Engineer: The target is ribosome-binding factor A from Calditerrivibrio nitroreducens: MKKETFRDRRVGELLKEEISRIVQYEVKNPNIHGLIITDVVVTKDLSLARVYIRSFDGTDMEVLRQELDLAKNFIYSKLKKSIKIKKVPSLSFFVDNTLDYASKIEELLKQVKQQD

The starting antibody Fv is: VH: EVKLHQSGAELVNPGASVKISCKAPGYTSTSSVYEWVKQRPGHGLEWIGEIIASSGETNYNEKFKDKATFTADTSSNTAYMQLSSLTSDDSAVYYCAKGLLIYWGQGTTVTVSS VL: DIELTQSPSSMYASLGERVTITCKASQDIDGYLNWFQQKPGKSPKTLIYHADNLDDGVPSRFSGSGSGQDYSLIISSLEFEDMGIYYCLQDYDDPFTFGGGTKLELK

The two are predicted to dock like this:
Amino acid sequence: MKKETFRDRRVGELLKEEISRIVQYEVKNPNIHGLIITDVVVTKDLSLARVYIRSFDGTDMEVLRQELDLAKNFIYSKLKKSIKIKKVPSLSFFVDNTLDYASKIEELLKQVKQQD
Amino acid sequence: EVKLHQSGAELVNPGASVKISCKAPGYTSTSSVYEWVKQRPGHGLEWIGEIIASSGETNYNEKFKDKATFTADTSSNTAYMQLSSLTSDDSAVYYCAKGLLIYWGQGTTVTVSS
Amino acid sequence: DIELTQSPSSMYASLGERVTITCKASQDIDGYLNWFQQKPGKSPKTLIYHADNLDDGVPSRFSGSGSGQDYSLIISSLEFEDMGIYYCLQDYDDPFTFGGGTKLELK
Repeated sequence: MKKETFRDRRVGELLKEEISRIVQYEVKNPNIHGLIITDVVVTKDLSLARVYIRSFDGTDMEVLRQELDLAKNFIYSKLKKSIKIKKVPSLSFFVDNTLDYASKIEELLKQVKQQD
Repeated sequence: EVKLHQSGAELVNPGASVKISCKAPGYTSTSSVYEWVKQRPGHGLEWIGEIIASSGETNYNEKFKDKATFTADTSSNTAYMQLSSLTSDDSAVYYCAKGLLIYWGQGTTVTVSS
Repeated sequence: DIELTQSPSSMYASLGERVTITCKASQDIDGYLNWFQQKPGKSPKTLIYHADNLDDGVPSRFSGSGSGQDYSLIISSLEFEDMGIYYCLQDYDDPFTFGGGTKLELK
């Protein structure tokens, strides 16, 4: 699902910031580590937020997604208390596979630039 | 508590440009939305617009689209607003804010000399 | 643009008095109405977000109410430190707009 309006993008960015903080500092699950939230995509009516994640420490990303899904109600509860937006969307977690592909492209581009 | 620090006061000539900085604490996420607000002496508050720091996407109040330009540097947690073609009407205090206008900078006074 | 009309534009009140400031929107804004306090030489400080939610660290004598087009900020018992200018803001639709302000002065 793609962002269509600036409001959706604004809300997505605010959620990304706060969910990242909650996961880093308030979720006390040792199985949740080495992750980055890469994007949060919000529906036009602000009812749903799709939270995309990746691993930077080699942890299986599907394992991280499953652990976040188990903690979803805890994360949502903390989010509702701390984020100051009118309507807080419900959360769904997804693996972001596009960064592995984008990293390969960036590496190839670096090789071209380094020849100057 | 998020404490935003803005650059210092500016005294500038008509027709010049000025660039105001707004630095967020290092512990804040690079995923930030910055708002900019104008306040003239004795007048109310006007929303200038906003920037999503991570993507560089901007949203301007139509009134200010030819006056203000937003940029951001995620590596330094700093947002910028440039005001161009300055006139006396641009003399004001300018604020940055985060969290949908929840956390405010201390303000930057811009004075356009005559 | 959504227009916000604050009333009164200024007022005098005594310590301990109940103070009510109103903000009327030119259309239904569904509770997307926020209140700020600004003291001389200071930046605005958030008091109430989304009609009736008290921001962290704001004294409980402040409260907000309203829906649709009509919103109020209430100070249940005025204190000396409450002097300043109060603004409403709508974040329902772009551009975000502010009310004209209400200057609150000690009688």

Where do they meet?

Analyst: The heavy chain covers the target's Phe6 and a helix carrying Arg9, Arg10, Glu13, Leu14, Lys16 and Glu17. The light chain also reaches Arg10, along with a loop bearing Lys84, Ile85 and Lys86. Binder residues take the prefix H: or L:, target residues take none, and numbering is sequential along each chain. All structures and binding changes here are computed predictions, not laboratory measurements.

Engineer: What happens with H:S31A and L:Y92D?

Analyst: Predicted affinity increases, and this variant becomes the running best. H:Ala31 gives up the serine's hydrogen bond to Glu13 but nestles against Glu13, Lys16 and Glu17, while H:Ser32 and H:Ser54 gain backbone hydrogen bonds to Glu13. Where L:Tyr92 only grazes Arg7, the aspartate forms a salt bridge and a backbone hydrogen bond. Either a closer fit on the helix or the new charge pair could be responsible.

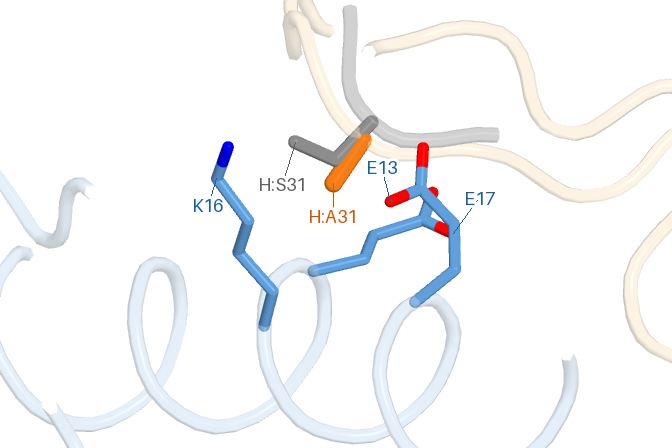
H:S31A beside Glu13, Lys16 and Glu17, with the old side chain gray, the new one orange and target residues blue. Dashes in these pictures mark polar contacts in a single prediction; some don't hold up in repeat predictions, and the text doesn't count them.

Engineer: How about adding H:S32N and L:D56Y?

Analyst: That brings a large predicted loss, so neither is kept. H:Asn32 loses the backbone hydrogen bond to Glu13, as does H:Ser54, suggesting that the larger residue unsettles the fit. L:Tyr56 gives up the salt bridge to Lys84 and finds no lasting partner.

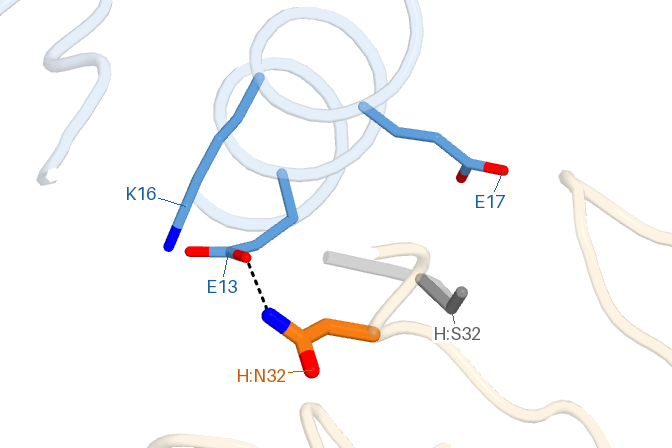
H:S32N with the target's Glu13, Lys16 and Glu17.

Engineer: And H:A31S with H:I102N?

Analyst: Computed binding goes down. The restored serine only brushes Glu17, and polar H:Asn102 scarcely reaches Lys84, against which the isoleucine rests. The salt bridge from H:Lys98 to Glu17 also disappears. Looser packing at either patch may explain the decline.

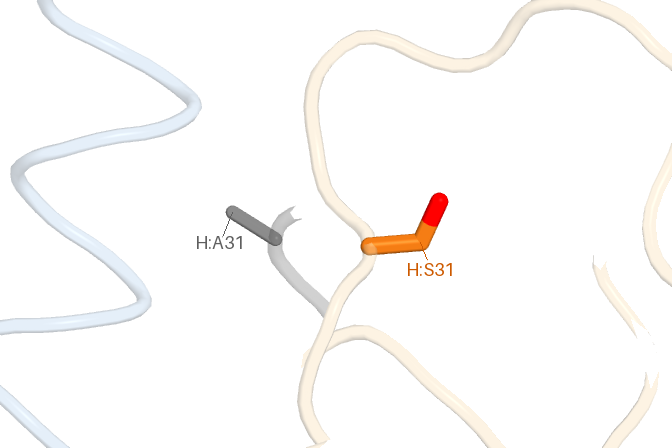
H:A31S, with the earlier binder superimposed on the new pose.

Engineer: What do H:K98E and L:Y49I do?

Analyst: They are predicted to be strongly deleterious. H:Lys98 pairs with Glu17, whereas glutamate puts a negative charge next to that acid, and H:Ala31 loses its packing on Lys16 and Glu17. L:Ile49 still lies against Lys84, as the tyrosine does, so charge repulsion is the likelier cause.

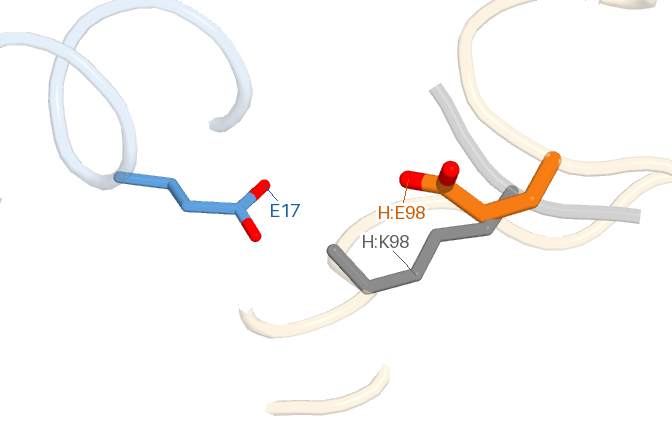
H:K98E with the target's Glu17.

Engineer: What about H:T58D, H:N59L and L:G31Y together?

Analyst: Predicted affinity decreases. H:Asp58 remains at the fringe of Phe6, and H:Leu59 sits against that ring just as the asparagine does. L:Tyr31 loses the glycine's faint contact with Lys86, and L:His50 comes away from Ile85. These modest changes don't clearly explain the result.

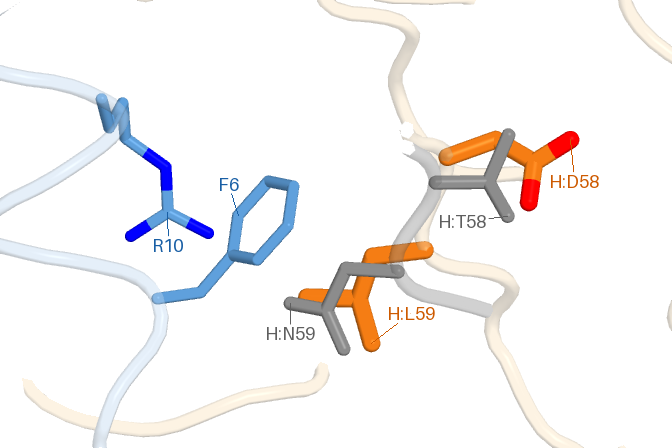
H:N59L and H:T58D with the target's Phe6 and Arg10.

Engineer: How does the variant with H:E50Y and L:D30Q fare?

Analyst: Computed binding goes down sharply. H:Tyr50 still lies against Arg10 but lacks the glutamate's salt bridge to it and its contact with Phe6. L:Gln30 drops a backbone hydrogen bond to Lys86. H:Glu35 picks up a salt bridge to Arg10, apparently without making up for those losses.

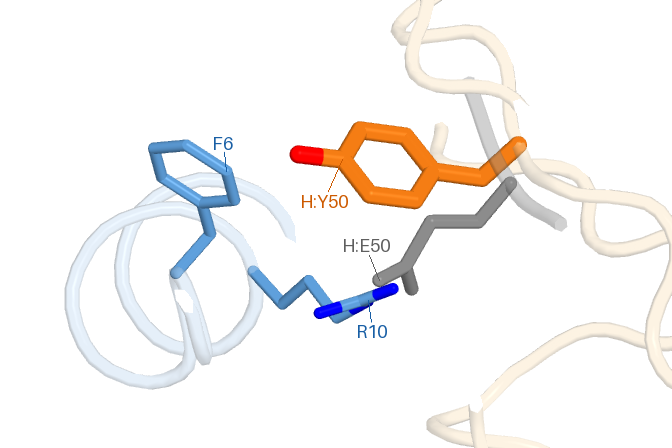
H:E50Y with the target's Phe6 and Arg10.

Engineer: And H:E50D with L:D93E?

Analyst: This pair is predicted to be beneficial and joins the running best. The shorter H:Asp50 lets go of Phe6 but keeps the salt bridge to Arg10. The longer L:Glu93 settles against Lys3, where the aspartate only skims Thr5 and Arg7. Their contributions can't be separated, but comparison with H:Tyr50 suggests that charge matters more there than touching Phe6.

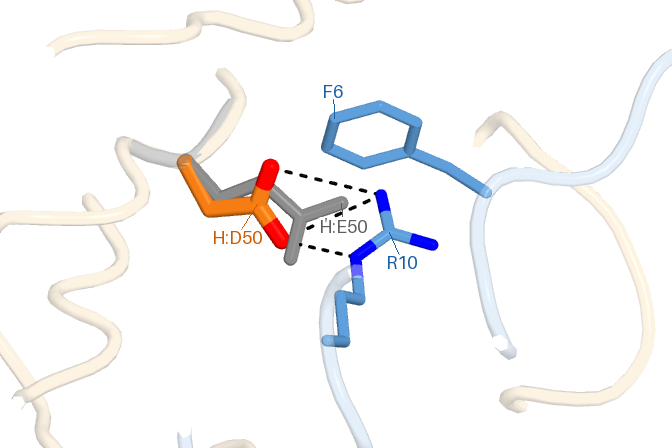
H:E50D with the target's Phe6 and Arg10.

Engineer: What comes of H:L100E and L:G31S?

Analyst: A large predicted loss. H:Leu100 fits against both Arg10 and Leu14, while glutamate keeps only Leu14 and forms no salt bridge with the arginine. L:Ser31 is as marginal to Lys86 as the glycine. The heavy-chain position probably needs a nonpolar surface, despite the positive charge nearby.

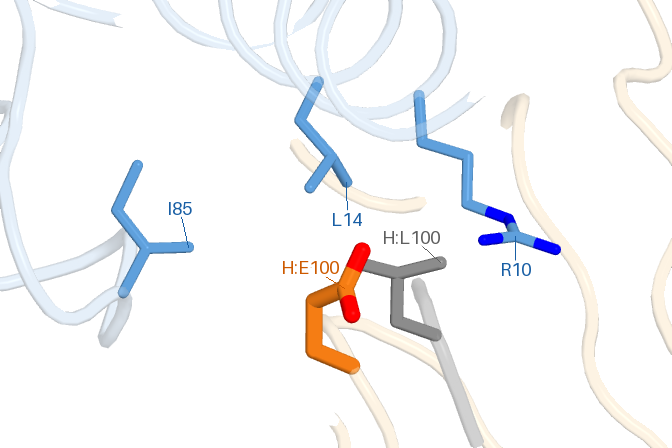
H:L100E with the target's Arg10, Leu14 and Ile85.

Engineer: What is the effect of H:I52D with H:A53N?

Analyst: Predicted affinity decreases steeply. H:Ile52 spans Phe6, Arg9 and Glu13, and H:Ala53 makes a backbone hydrogen bond to Glu13. Neither replacement holds on to the target, and the pose shifts, bringing H:Glu57 near the like-charged Glu13. Swapping a hydrophobic group for an acid beside Glu13 plausibly dislodges this loop.

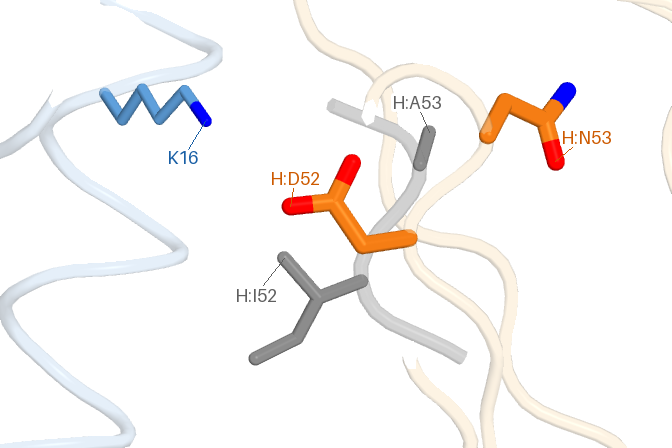
H:I52D and H:A53N with the target's Lys16, the earlier binder overlaid on the new pose.

Engineer: How about H:Y27W, H:E57R and L:G31Y?

Analyst: The combination is predicted to be neutral, so the running best stands. H:Trp27, like the tyrosine, has no stable partner. H:Arg57 stays against Phe6 but forfeits the salt bridge to Arg9. L:Tyr31 now leans on Lys86, which gains a salt bridge from L:Asp52 and loses its hydrogen bond with L:Asp30. Gains and losses may cancel.

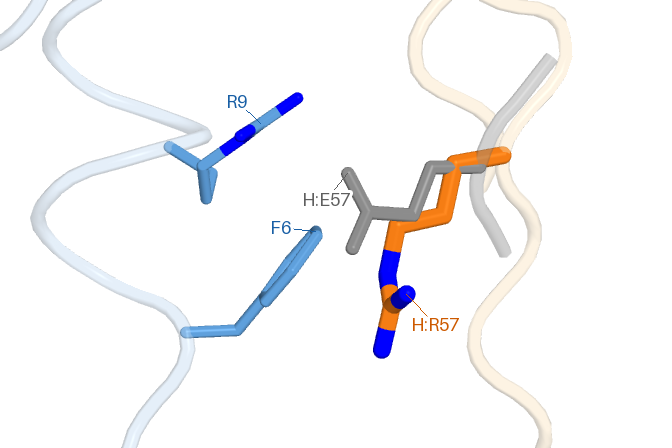
H:E57R with the target's Phe6 and Arg9.

Engineer: And H:I52A with L:F96H?

Analyst: Computed binding goes far down. H:Ala52 retains Glu13 but no longer reaches Phe6 or Arg9. L:His96 replaces the phenylalanine's packing against Arg10 with a hydrogen bond. Both mutations remove hydrophobic surface, which this part of the helix seems to favor.

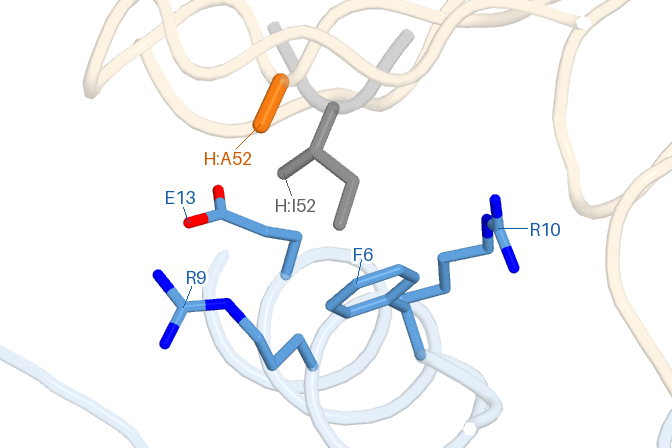
H:I52A with the target's Phe6, Arg9, Arg10 and Glu13.

Engineer: What do H:Y27S, H:A53K and L:G31Y give?

Analyst: A predicted gain, and all three enter the running best. The small H:Ser27 hydrogen-bonds to Tyr25, where the tyrosine has no steady contact. H:Lys53 preserves the alanine's backbone bond to Glu13. L:Tyr31 again rests on Lys86, with L:Asp52 pairing with that lysine and L:Tyr49 reaching Ile85. Since L:G31Y also appears in a deleterious variant and a neutral one, it can't be credited alone.

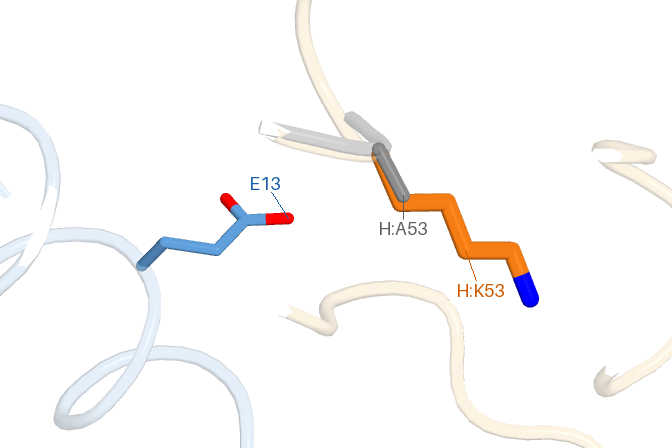
H:A53K with the target's Glu13.

Engineer: What happens with H:S54Q and L:F96Y?

Analyst: They are predicted to be deleterious. H:Ser54 hydrogen-bonds to both Glu13 and Lys16, but the longer glutamine keeps only Lys16. L:Tyr96, like the histidine earlier, trades packing on Arg10 for a hydrogen bond. That may be a poor exchange, though neither variant isolates it.

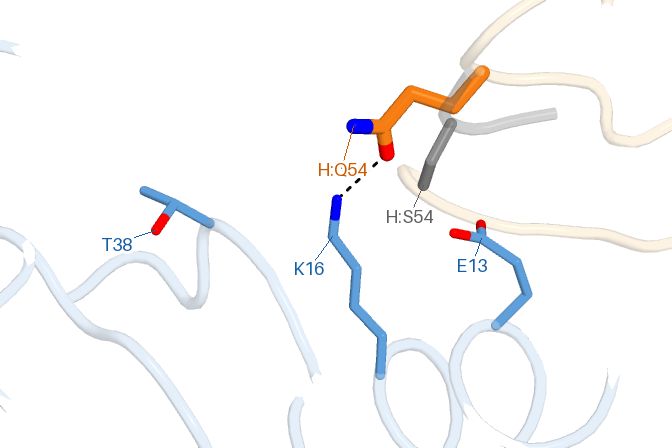
H:S54Q with the target's Glu13, Lys16 and Thr38.

Engineer: How do H:A31V and L:D56N fare?

Analyst: Predicted affinity decreases markedly. H:Val31 merely grazes Glu17, where alanine fits against Glu13, Lys16 and Glu17, so the branched side chain may be too bulky. Uncharged L:Asn56 loses the salt bridge to Lys84. Either change could account for much of the drop.

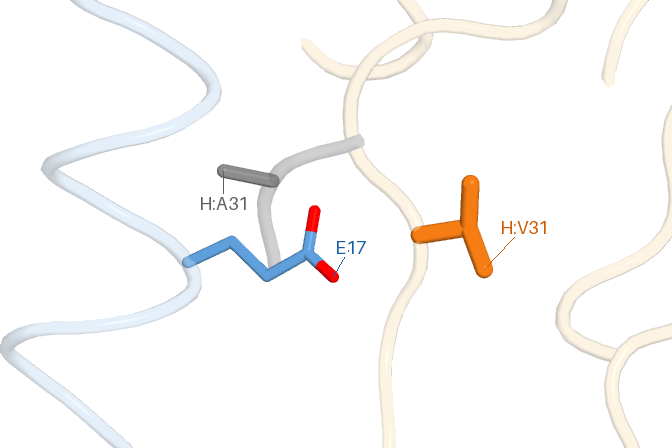
H:A31V with the target's Glu17, the earlier binder superimposed on the new pose.

Engineer: What about H:I102L and L:D92L?

Analyst: The predicted loss is large. H:Leu102 keeps the isoleucine's contact with Lys84. L:Leu92 retains the backbone hydrogen bond to Arg7 but cannot form the aspartate's salt bridges to Lys2 and Arg7, and light-chain packing on Ile85 and Lys86 also recedes. The missing charge looks like the main cause.

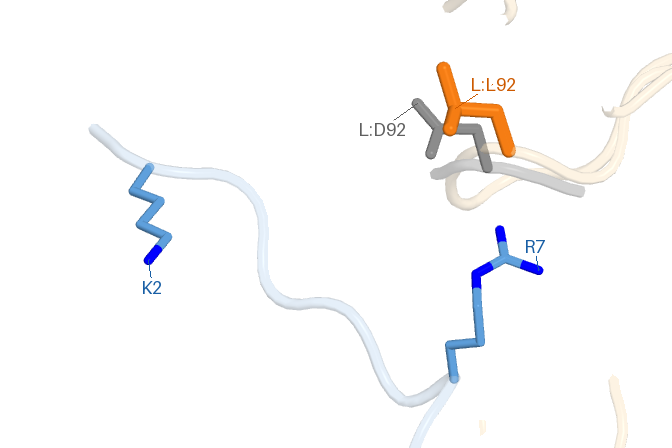
L:D92L with the target's Lys2 and Arg7.

Engineer: And L:E93Q with L:D94L?

Analyst: Computed binding goes down substantially. L:Gln93 leaves Lys3, and L:Leu94 exchanges a salt bridge to Arg10 for contact with Phe6. Neighboring L:Asp92 also loses its pairing with Lys2. Removing two acids probably makes this loop a poorer match for the target's basic N-terminal stretch.

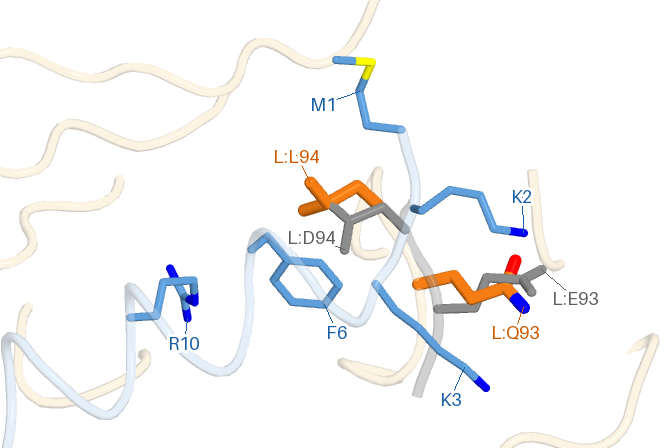
L:D94L and L:E93Q with the target's Met1, Lys2, Lys3, Phe6 and Arg10.

Engineer: Which design comes out best overall?

Analyst: The one carrying H:Y27S, H:S31A, H:E50D, H:A53K, L:G31Y, L:Y92D and L:D93E. Its predicted binding is far better than that of the starting design, and its interface is modelled with confidence. Its sequence is: VH: EVKLHQSGAELVNPGASVKISCKAPGSTSTASVYEWVKQRPGHGLEWIGDIIKSSGETNYNEKFKDKATFTADTSSNTAYMQLSSLTSDDSAVYYCAKGLLIYWGQGTTVTVSS VL: DIELTQSPSSMYASLGERVTITCKASQDIDYYLNWFQQKPGKSPKTLIYHADNLDDGVPSRFSGSGSGQDYSLIISSLEFEDMGIYYCLQDDEDPFTFGGGTKLELK

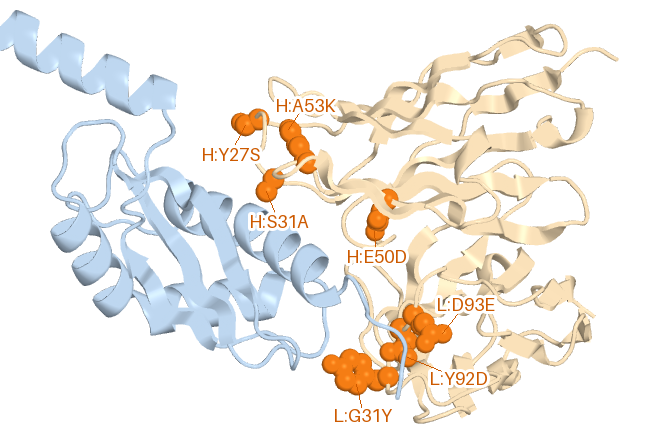
The whole final complex, with the target pale blue, the binder pale orange and side chains that differ from the start as orange spheres.

Engineer: So what does this target want from a binder?

Analyst: The mutations come in groups, so preferences at single positions are inferences. Above all, the predictions favor acids facing the target's basic residues: H:Asp50 and L:Asp94 at Arg10, L:Asp92 at Lys2 and Arg7, L:Asp55 and L:Asp56 at Lys84, and L:Asp52 at Lys86. Acidic Glu17 calls for the opposite charge, supplied by H:Lys98.

Around Glu13, they favor small residues, H:Ala31, H:Ser32 and H:Ser54, which seem to let the backbone approach and hydrogen-bond. Nonpolar side chains belong at H:Ile52, H:Leu100 and L:Phe96, around Arg10, and at H:Ile102 against Lys84, since arginine and lysine offer packing surface as well as charge. At the edges, H:Ser27 reaches Tyr25 and L:Tyr31 covers Lys86.

The predictions argue against enlarging the small residues along the helix, putting acids in place of H:Ile52, H:Lys98 or H:Leu100, trading packing on Arg10 for a hydrogen bond, or stripping the light chain of its salt-bridging acids.